# Mutating a minibinder against an FMN-binding negative transcriptional regulator

The target is an FMN-binding negative transcriptional regulator from Pseudomonadota.

Target sequence: MYNPSHFRVADTQAIANLIRQHPLGLLISQSPDGVQASPIPFLYFPEEGEQGVLRAHMARANPHWKLLAADPACLVVFQGEQGYISPSWYASKATTHQVVPTWNYVMAQMRGTLAATDDADWLQSQISALTRLQETGRPDPWHVTDAPADFIDRQKRAIVGLEITVTSIEGKWKLSQNRSPADQAGVIENLRNGDGLSGERALAQAMESSGKT

Starting binder sequence: MKRSEFEAMNPDELVEALAEMDAAKDDDGLLDFLDFYNDSGIDDPAVLQKLMEVMDLNFGGLFQA

The predicted pose of the binder on its target:
């Protein structure tokens, strides 16, 4: 990936936090019929193996897992906060005039090798862990055990488990780090005071939080 | 419906069997079809499209994408 040093993030905890907050990854692989992509919710286990493990499931009717059984090399992309940055928000517009539009974004690109499983106990653990992550902090959280056991057993037959052994991680926080503090402050202020477009306030928060790392 | 019935069908008959099992809410038949399909090496686009449709209608909901 094109990743200038200003924007590089190698911190495992920052990557794990990104995936926890934005678990819907894009699973990408080559196939005989071209590049395939599936949107899949993942859990990331950074302490398993050398660079961690991604765990998920997909519909068993989705042909993508069969393609990956034949050629298991894959890429998963996680995307966080993103937005358009107007050059009018830079303090330096009035002084140097050396301003152009861009996009800010937070993302991780993870490469690995996929193994599929239909083990019922493995699937039970995976769906329970993903449910717990999403339900924690909600009023009256839902649990997999709230549904009838025979119904869940049938649902598990309709899915396939995915385990990706991670072989490389590239984090990119493109958040105006290459600009002056005054320019960054101008961007943060305008993102906070935006017209309520999706993600602008979250992007402003990500810029403030990343100013130290 | 049973796996032995599917093994005797052509692709058009397989599409019709999927539609019938969906209409009847034959969940066990759909799961048996899914097992048959995954073992069979069938790559017919119409069968796959119908299979994806009926499996989503009857089993979509466990974070499936």
């Amino acid at each position: 990936m094109y990743n200038p040093s200003h924007f590089r993030v190698a911190d495992t905890q920052a990557i794990a936090n990104l995936i926890r907050q934005h678990p819907l990854g894009l699973l990408i692989s080559q196939s005989p019929d071209g590049v395939q992509a599936s949107p899949i919710p993942f859990l990331y286990f950074p302490e398993e193996g050398e660079q961690g493990v991604l765990r998920a499931h997909m519909a068993r009717a989705n042909p993508h897992w069969k393609l990956l059984a034949a050629d298991p090399a894959c890429l998963v992309v996680f995307q966080g906060e993103q937005g358009y940055i107007s050059p009018s928000w830079y303090a330096s517009k009035a002084t140097t005039h050396q301003v152009v539009p861009t996009w800010n974004y937070v993302m991780a690109q993870m490469r690995g090798t996929l193994a599929a499983t239909d083990d019922a106990d493995w699937l039970q653990s995976q769906i329970s862990a993903l449910t717990r992550l999403q339900e924690t902090g909600r009023p009256d959280p839902w649990h997999v055990t709230d549904a009838p056991a025979d119904f869940i057993d049938r649902q598990k037959r309709a899915i396939v488990g995915l385990e990706i052994t991670v072989t490389s991680i590239e984090g990119k926080w493109k958040l105006s780090q290459n600009r002056s503090p005054a320019d960054q402050a101008g961007v943060i202020e305008n993102l906070r005071n935006g017209d309520g477009l999706s993600g602008e306030r979250a992007l402003a928060q990500a810029m403030e939080s990343s100013g130290k790392t | 419906m049973k796996r032995s019935e599917f093994e005797a069908m052509n692709p058009d008959e397989l599409v019709e069997a999927l539609a019938e099992m969906d209409a009847a809410k034959d969940d066990d038949g759909l799961l048996d079809f899914l097992d048959f399909y995954n073992d069979s090496g069938i790559d017919d686009p119409a069968v796959l499209q119908k299979l994806m449709e009926v499996m989503d209608l009857n089993f979509g909901g466990l974070f499936q994408a």

All structures and binding effects here are computed, and only experiments could confirm them.

1. The first design carries L31→R + Y37→W. Binder L31 rests against the target's R154, R157 and A158, while Y37 only grazes target K66. Predicted binding is reduced relative to the starting design, and no reliable bound arrangement emerges. An arginine beside the target's arginines may be repelled, though the tryptophan could also contribute.

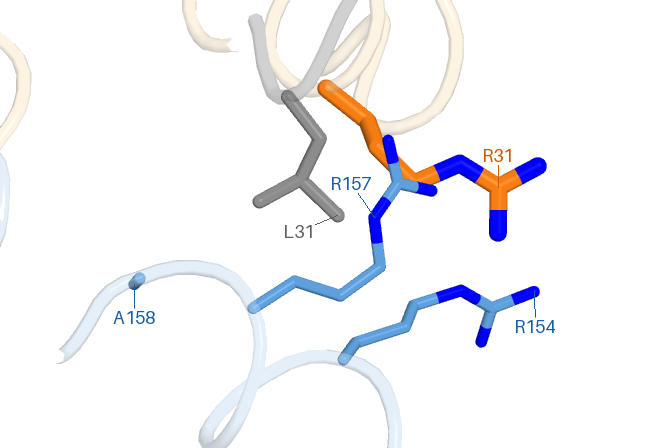
L31→R is overlaid on the earlier pose near target R154, R157 and A158, with the old side chain gray, the new one orange and target residues blue. In every panel, a dashed line is a polar contact in that particular model; the discussion ignores those that don't recur across predictions.

2. L62→F changes a binder loop residue that lies against target Q155 and hydrogen-bonds through its backbone to target H57. Predicted binding is essentially unchanged, so the starting design stays. The phenylalanine keeps the backbone bond and leans on the target's I127 and W142 instead, apparently an even trade.

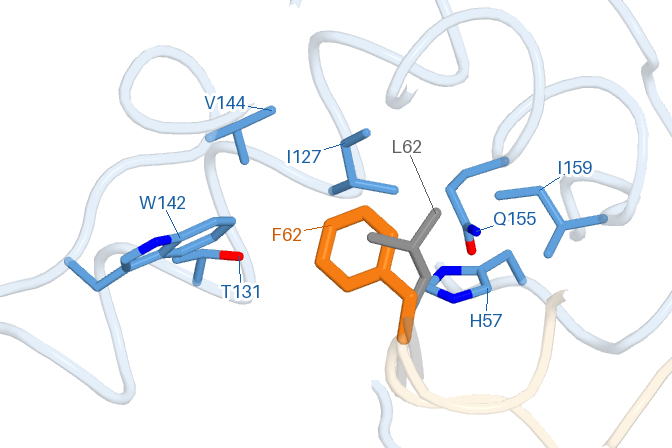
L62→F is shown with target H57, I127, W142 and Q155.

3. F59→W enlarges a ring in the binder's fourth helix that sits on target A158. The mutation is predicted to impair binding. The binder has no well-defined placement, perhaps because the larger ring cannot fit so close to the target's helix.

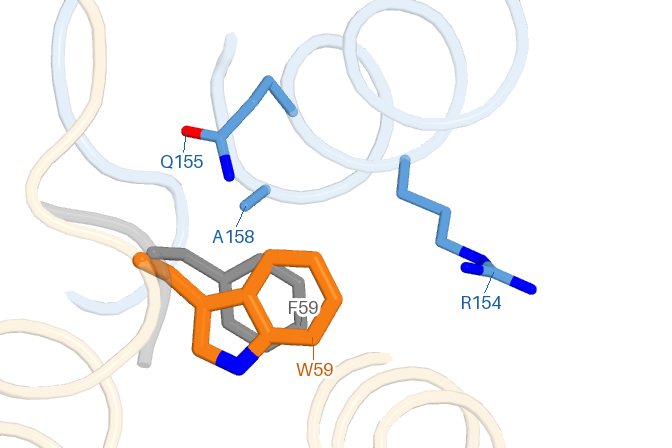
F59→W is shown with target R154, Q155 and A158.

4. Next comes L31→H + N38→D + F63→Y + Q64→M. L31 touches the target's R154, R157 and A158, and N38 hydrogen-bonds to its K66. In the binder's loop, F63 meets target H57, L130 and T131, and Q64 meets target A59 and I159. This design is expected to be a weaker binder. Its position on the target is uncertain, and no single mutation can be blamed.

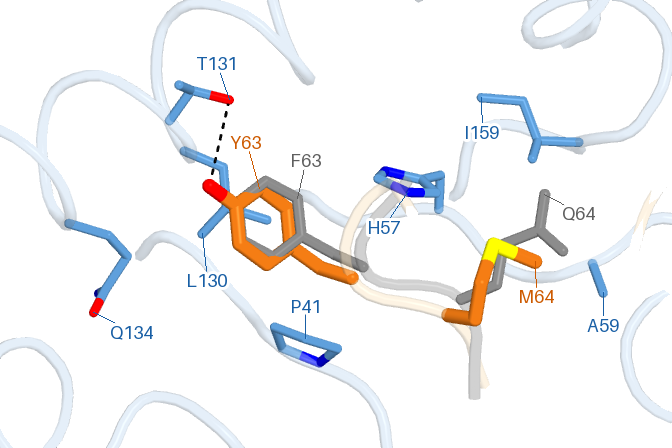
F63→Y and Q64→M are shown with target H57, A59, L130, T131 and I159.

5. Q64→E puts a charge on the residue touching target A59 and I159. Predicted binding holds about level, and the mutation is not kept. The glutamate retains A59 but loses I159, while binder L62 shifts from target Q155 to I127. Similar size may explain why the swap is tolerated.

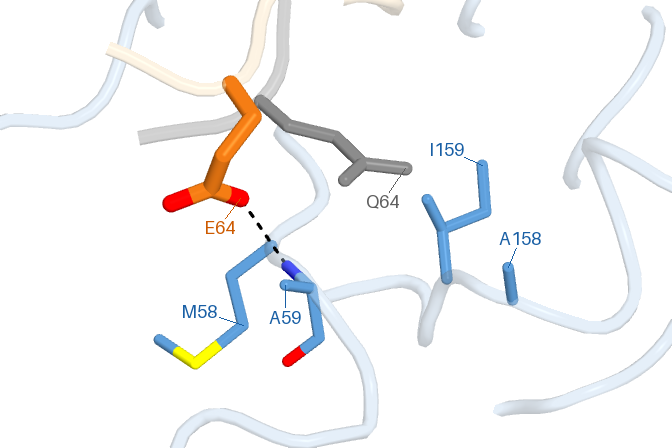
Q64→E is shown with target A59 and I159.

6. M55→W replaces a methionine in the fourth helix that lies on target A61. Predicted binding is reduced, and the model finds no convincing complex. A flexible methionine can probably adapt to this surface in a way that a bulky, rigid ring cannot.

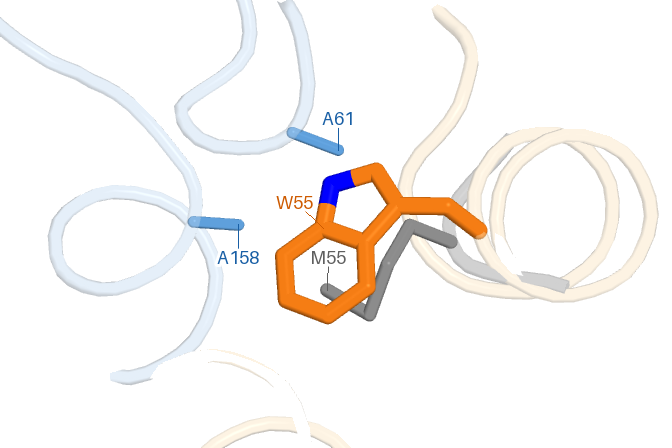
M55→W is shown with target A61 and A158.

7. L34→F + N38→W adds rings to the binder's third helix, where L34 contacts target R60 and A61 and N38 hydrogen-bonds to target K66. The pair is predicted to impair binding. No dependable pose results, and either crowding or the loss of asparagine's polar group could be responsible.

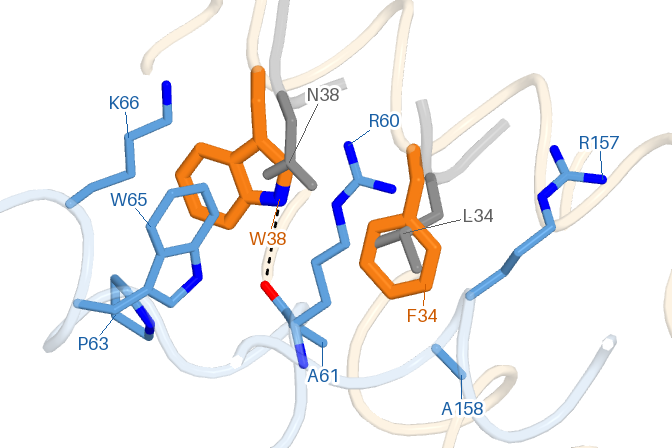
L34→F and N38→W are shown with target R60, A61, W65 and K66.

8. L34→E makes the leucine beside target R60 and A61 acidic. The design is expected to bind more weakly, and its placement is unresolved. Although an arginine is nearby, this position likely needs a nonpolar side chain, since burying a charge without a well-placed partner is costly.

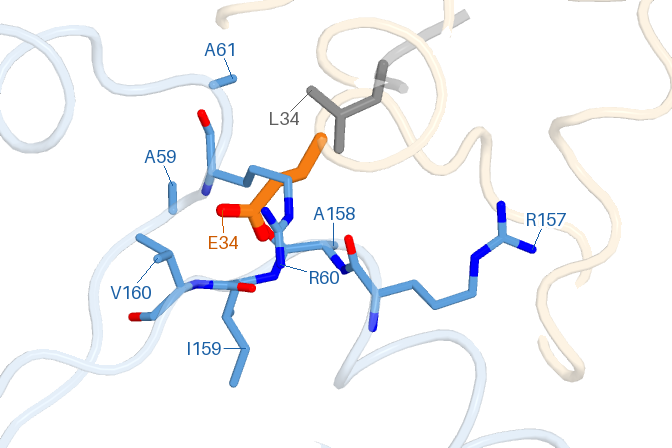
L34→E is overlaid on the earlier pose near target R60, A61 and A158.

9. D28→W replaces an aspartate in the third helix that forms a salt bridge with target R154. Predicted binding is about the same, so the starting design remains the best design so far. The tryptophan lies against R154 and binder D27 takes over the salt bridge, which may compensate. Binder D32 loses its bridge to target R157, and L62 again moves from target Q155 to I127.

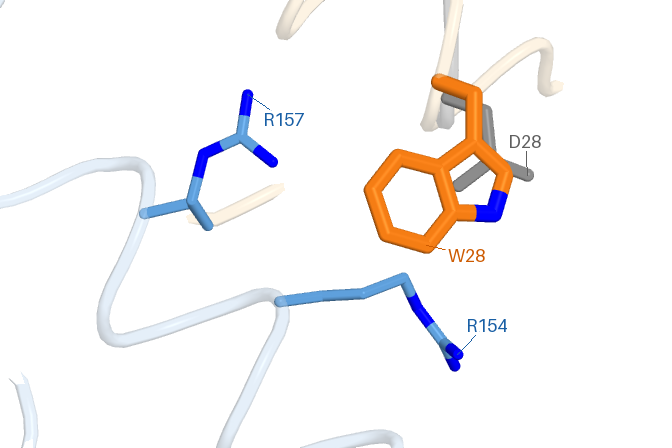
D28→W is shown with target R154 and R157.

10. This design combines L34→E + N38→D + M52→Q + A65→V. L34 touches target R60 and A61, N38 bonds to target K66, M52 brushes target A61 and P63, and the terminal A65 rests on target P39. Predicted binding is reduced, with no trustworthy pose. L34→E has that effect by itself, so the result says little about the other mutations.

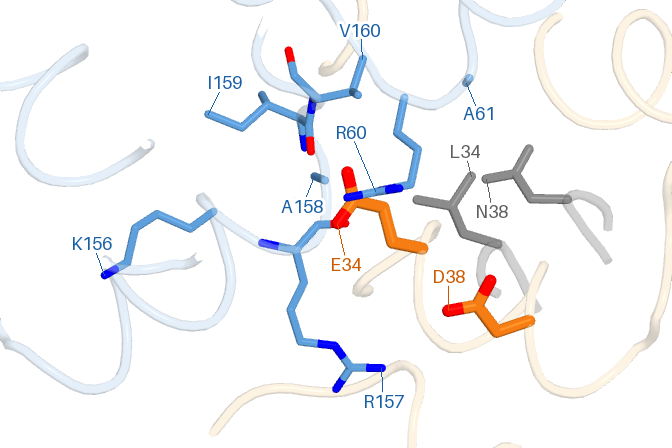
L34→E and N38→D are overlaid on the earlier pose near target R60, A61 and R157.

11. N38→D, on its own, converts the amide that hydrogen-bonds to target K66 into an acid. Predicted binding is greatly improved, and this becomes the best design so far. D38 forms salt bridges with the target's R60 and K66 and nestles against W65 and K66, while binder D35 now also pairs with R60. Binder L34 loses target A61, and L62 trades target Q155 for I127. The likely gain is a negative charge between positive ones, with almost no change in size. Designs 4 and 10 show how accompanying mutations can mask such a benefit.

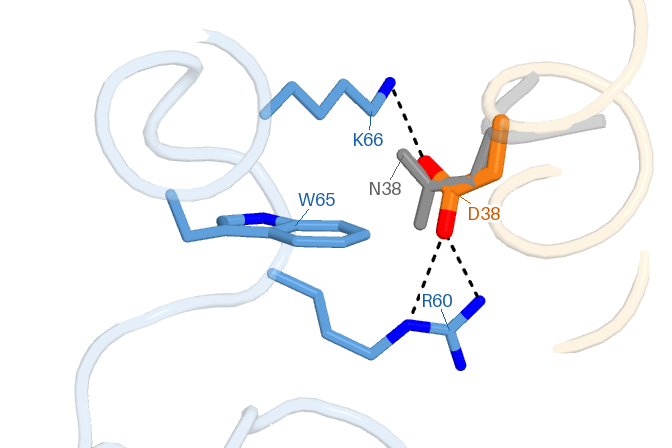
N38→D is shown with target R60, W65 and K66.

12. D32→Y + Q64→V is made on top of N38→D. D32 forms a salt bridge with target R157, and Q64 lies on target A59 and I159. The result is expected to be a weaker binder. The tyrosine finds no lasting contact and the shorter valine hardly reaches A59 and I159, although binder L62 regains target Q155. Either loss could explain the decline.

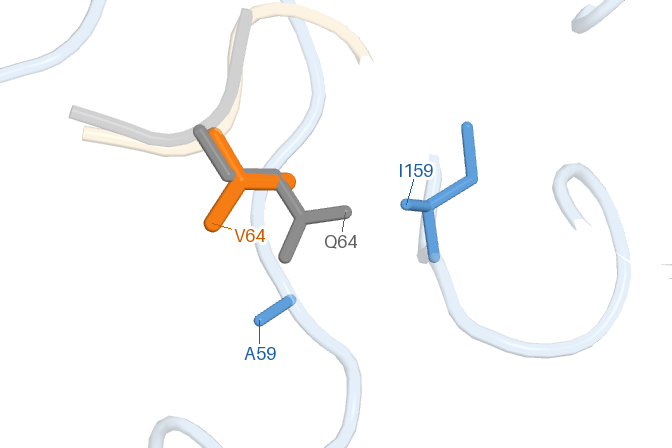
Q64→V is shown with target A59 and I159.

13. In D27→I + F63→H, the old D27 only skims target R154, while F63 sits against target H57, L130 and T131. These mutations are predicted to improve binding, and both are carried forward. The histidine keeps the ring's contacts and adds a hydrogen bond to T131, while I27 stays marginal and binder D38 packs less closely on target K66. The new bond is a plausible cause, but neither mutation is tried alone.

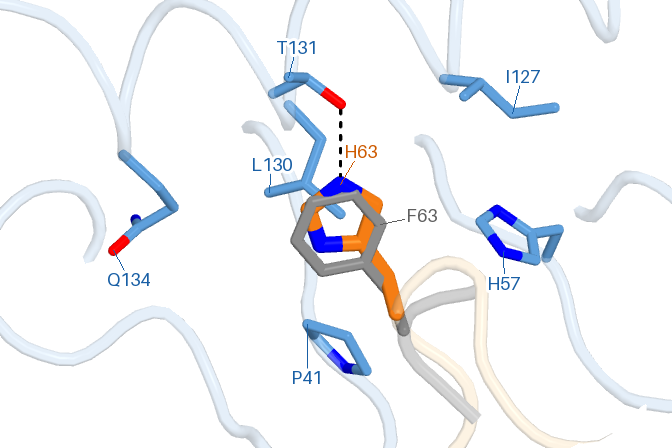
F63→H is shown with target H57, L130 and T131.

14. D39→E + P45→K + M52→Q + L57→N alters the third and fourth helices. Of these binder residues, only M52 reaches the target, lightly touching A61. Predicted binding is improved, making this the best design so far. Q52 settles on A61 and hydrogen-bonds to its backbone. Binder D38 and L62 regain their packing on target K66 and Q155, respectively, while binder L51 leaves A61. Glutamine's amide may supply the gain, though the other mutations, still without steady target contacts, could act indirectly.

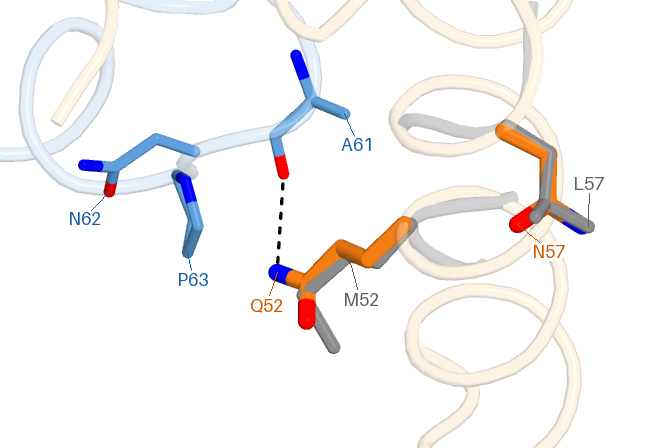
M52→Q and L57→N are shown with target A61, N62 and P63.

15. F59→I + A65→K changes the ring now resting on target Q155 and A158 and the terminal alanine that brushes target L24, P39 and P41. Predicted binding is reduced. The isoleucine keeps only A158, and the lysine has no stable partner. Binder M55 and Q64 lose target A61 and I159, respectively. New contacts, including backbone hydrogen bonds from binder L31 to target R157 and binder G60 to target Q155, apparently fail to make up for this.

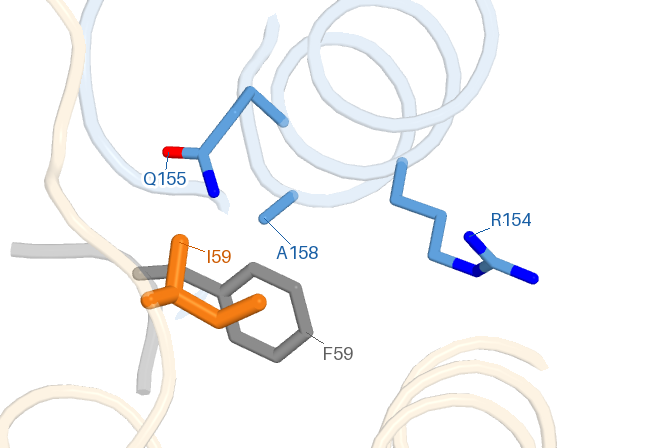
F59→I is shown with target R154, Q155 and A158.

16. F59→Q + H63→S swaps out the ring on target Q155 and A158 and the ring that contacts target L130 and hydrogen-bonds to T131. This design is expected to be a much weaker binder. Q59 scarcely reaches Q155, and S63 leaves L130 and T131 for faint contacts around target H57 and A59. Binder M55 and Q64 also lose their packing, although L34 gains contacts with target R60 and A158. The rings probably help seat this end of the binder, but their separate roles are not resolved.

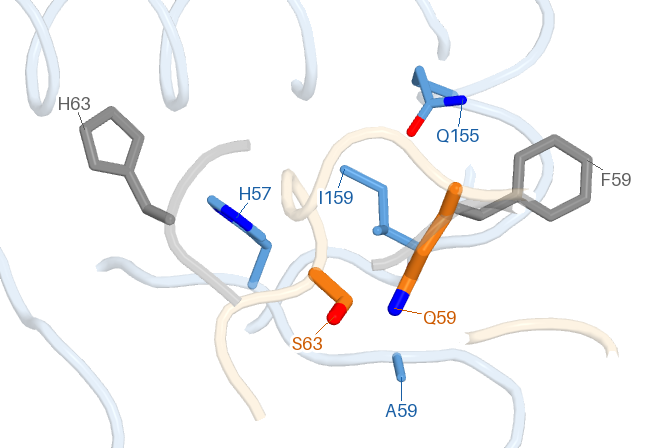
F59→Q and H63→S are shown with target H57, A59, Q155 and I159, with the old binder overlaid on the new pose.

The best design overall is design 14, which carries D27→I + N38→D + D39→E + P45→K + M52→Q + L57→N + F63→H. Its predicted binding is greatly improved over the start, and its interface is modelled with confidence.

Final binder sequence: MKRSEFEAMNPDELVEALAEMDAAKDIDGLLDFLDFYDESGIDDKAVLQKLQEVMDNNFGGLHQA

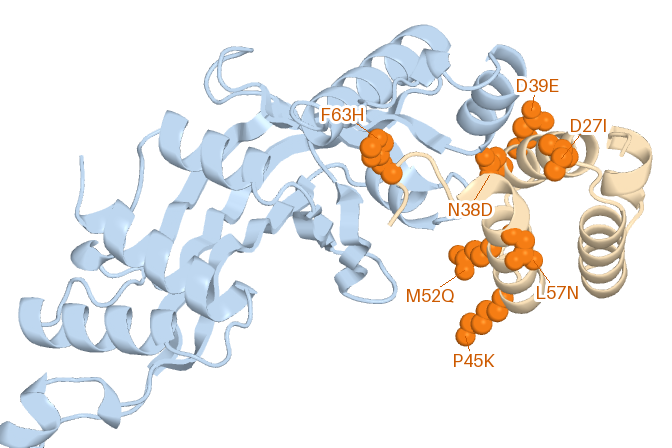
The final complex shows the target in pale blue, the binder in pale orange and the side chains that differ from the start as orange spheres.

The predictions favor an acidic third helix facing the target's basic residues. The clearest gain is binder D38 between target R60 and K66, supported by D35 at target R60 and R157 and by D32 at R157. Binder D28 pairs with target R154 but can be replaced. Among these charges, the favored designs keep nonpolar leucines at binder positions 31 and 34.

In the fourth helix and the loop after it, the predictions favor close fit: binder M55 on target A61, F59 on target Q155 and A158, and a ring at 63 against target L130 and T131. Binder H63 and Q52 add hydrogen bonds to target T131 and the A61 backbone, though each appears only alongside other mutations. Position 62 accepts leucine or phenylalanine while its backbone bonds to target H57, and position 64 accepts glutamine or glutamate.

The predictions argue against tryptophan at 55 or 59 and glutamate at 34. Less certainly, because the evidence comes from combined mutations, they also disfavor arginine or histidine at 31, large rings at 34 and 38, and removing the rings at 59 and 63.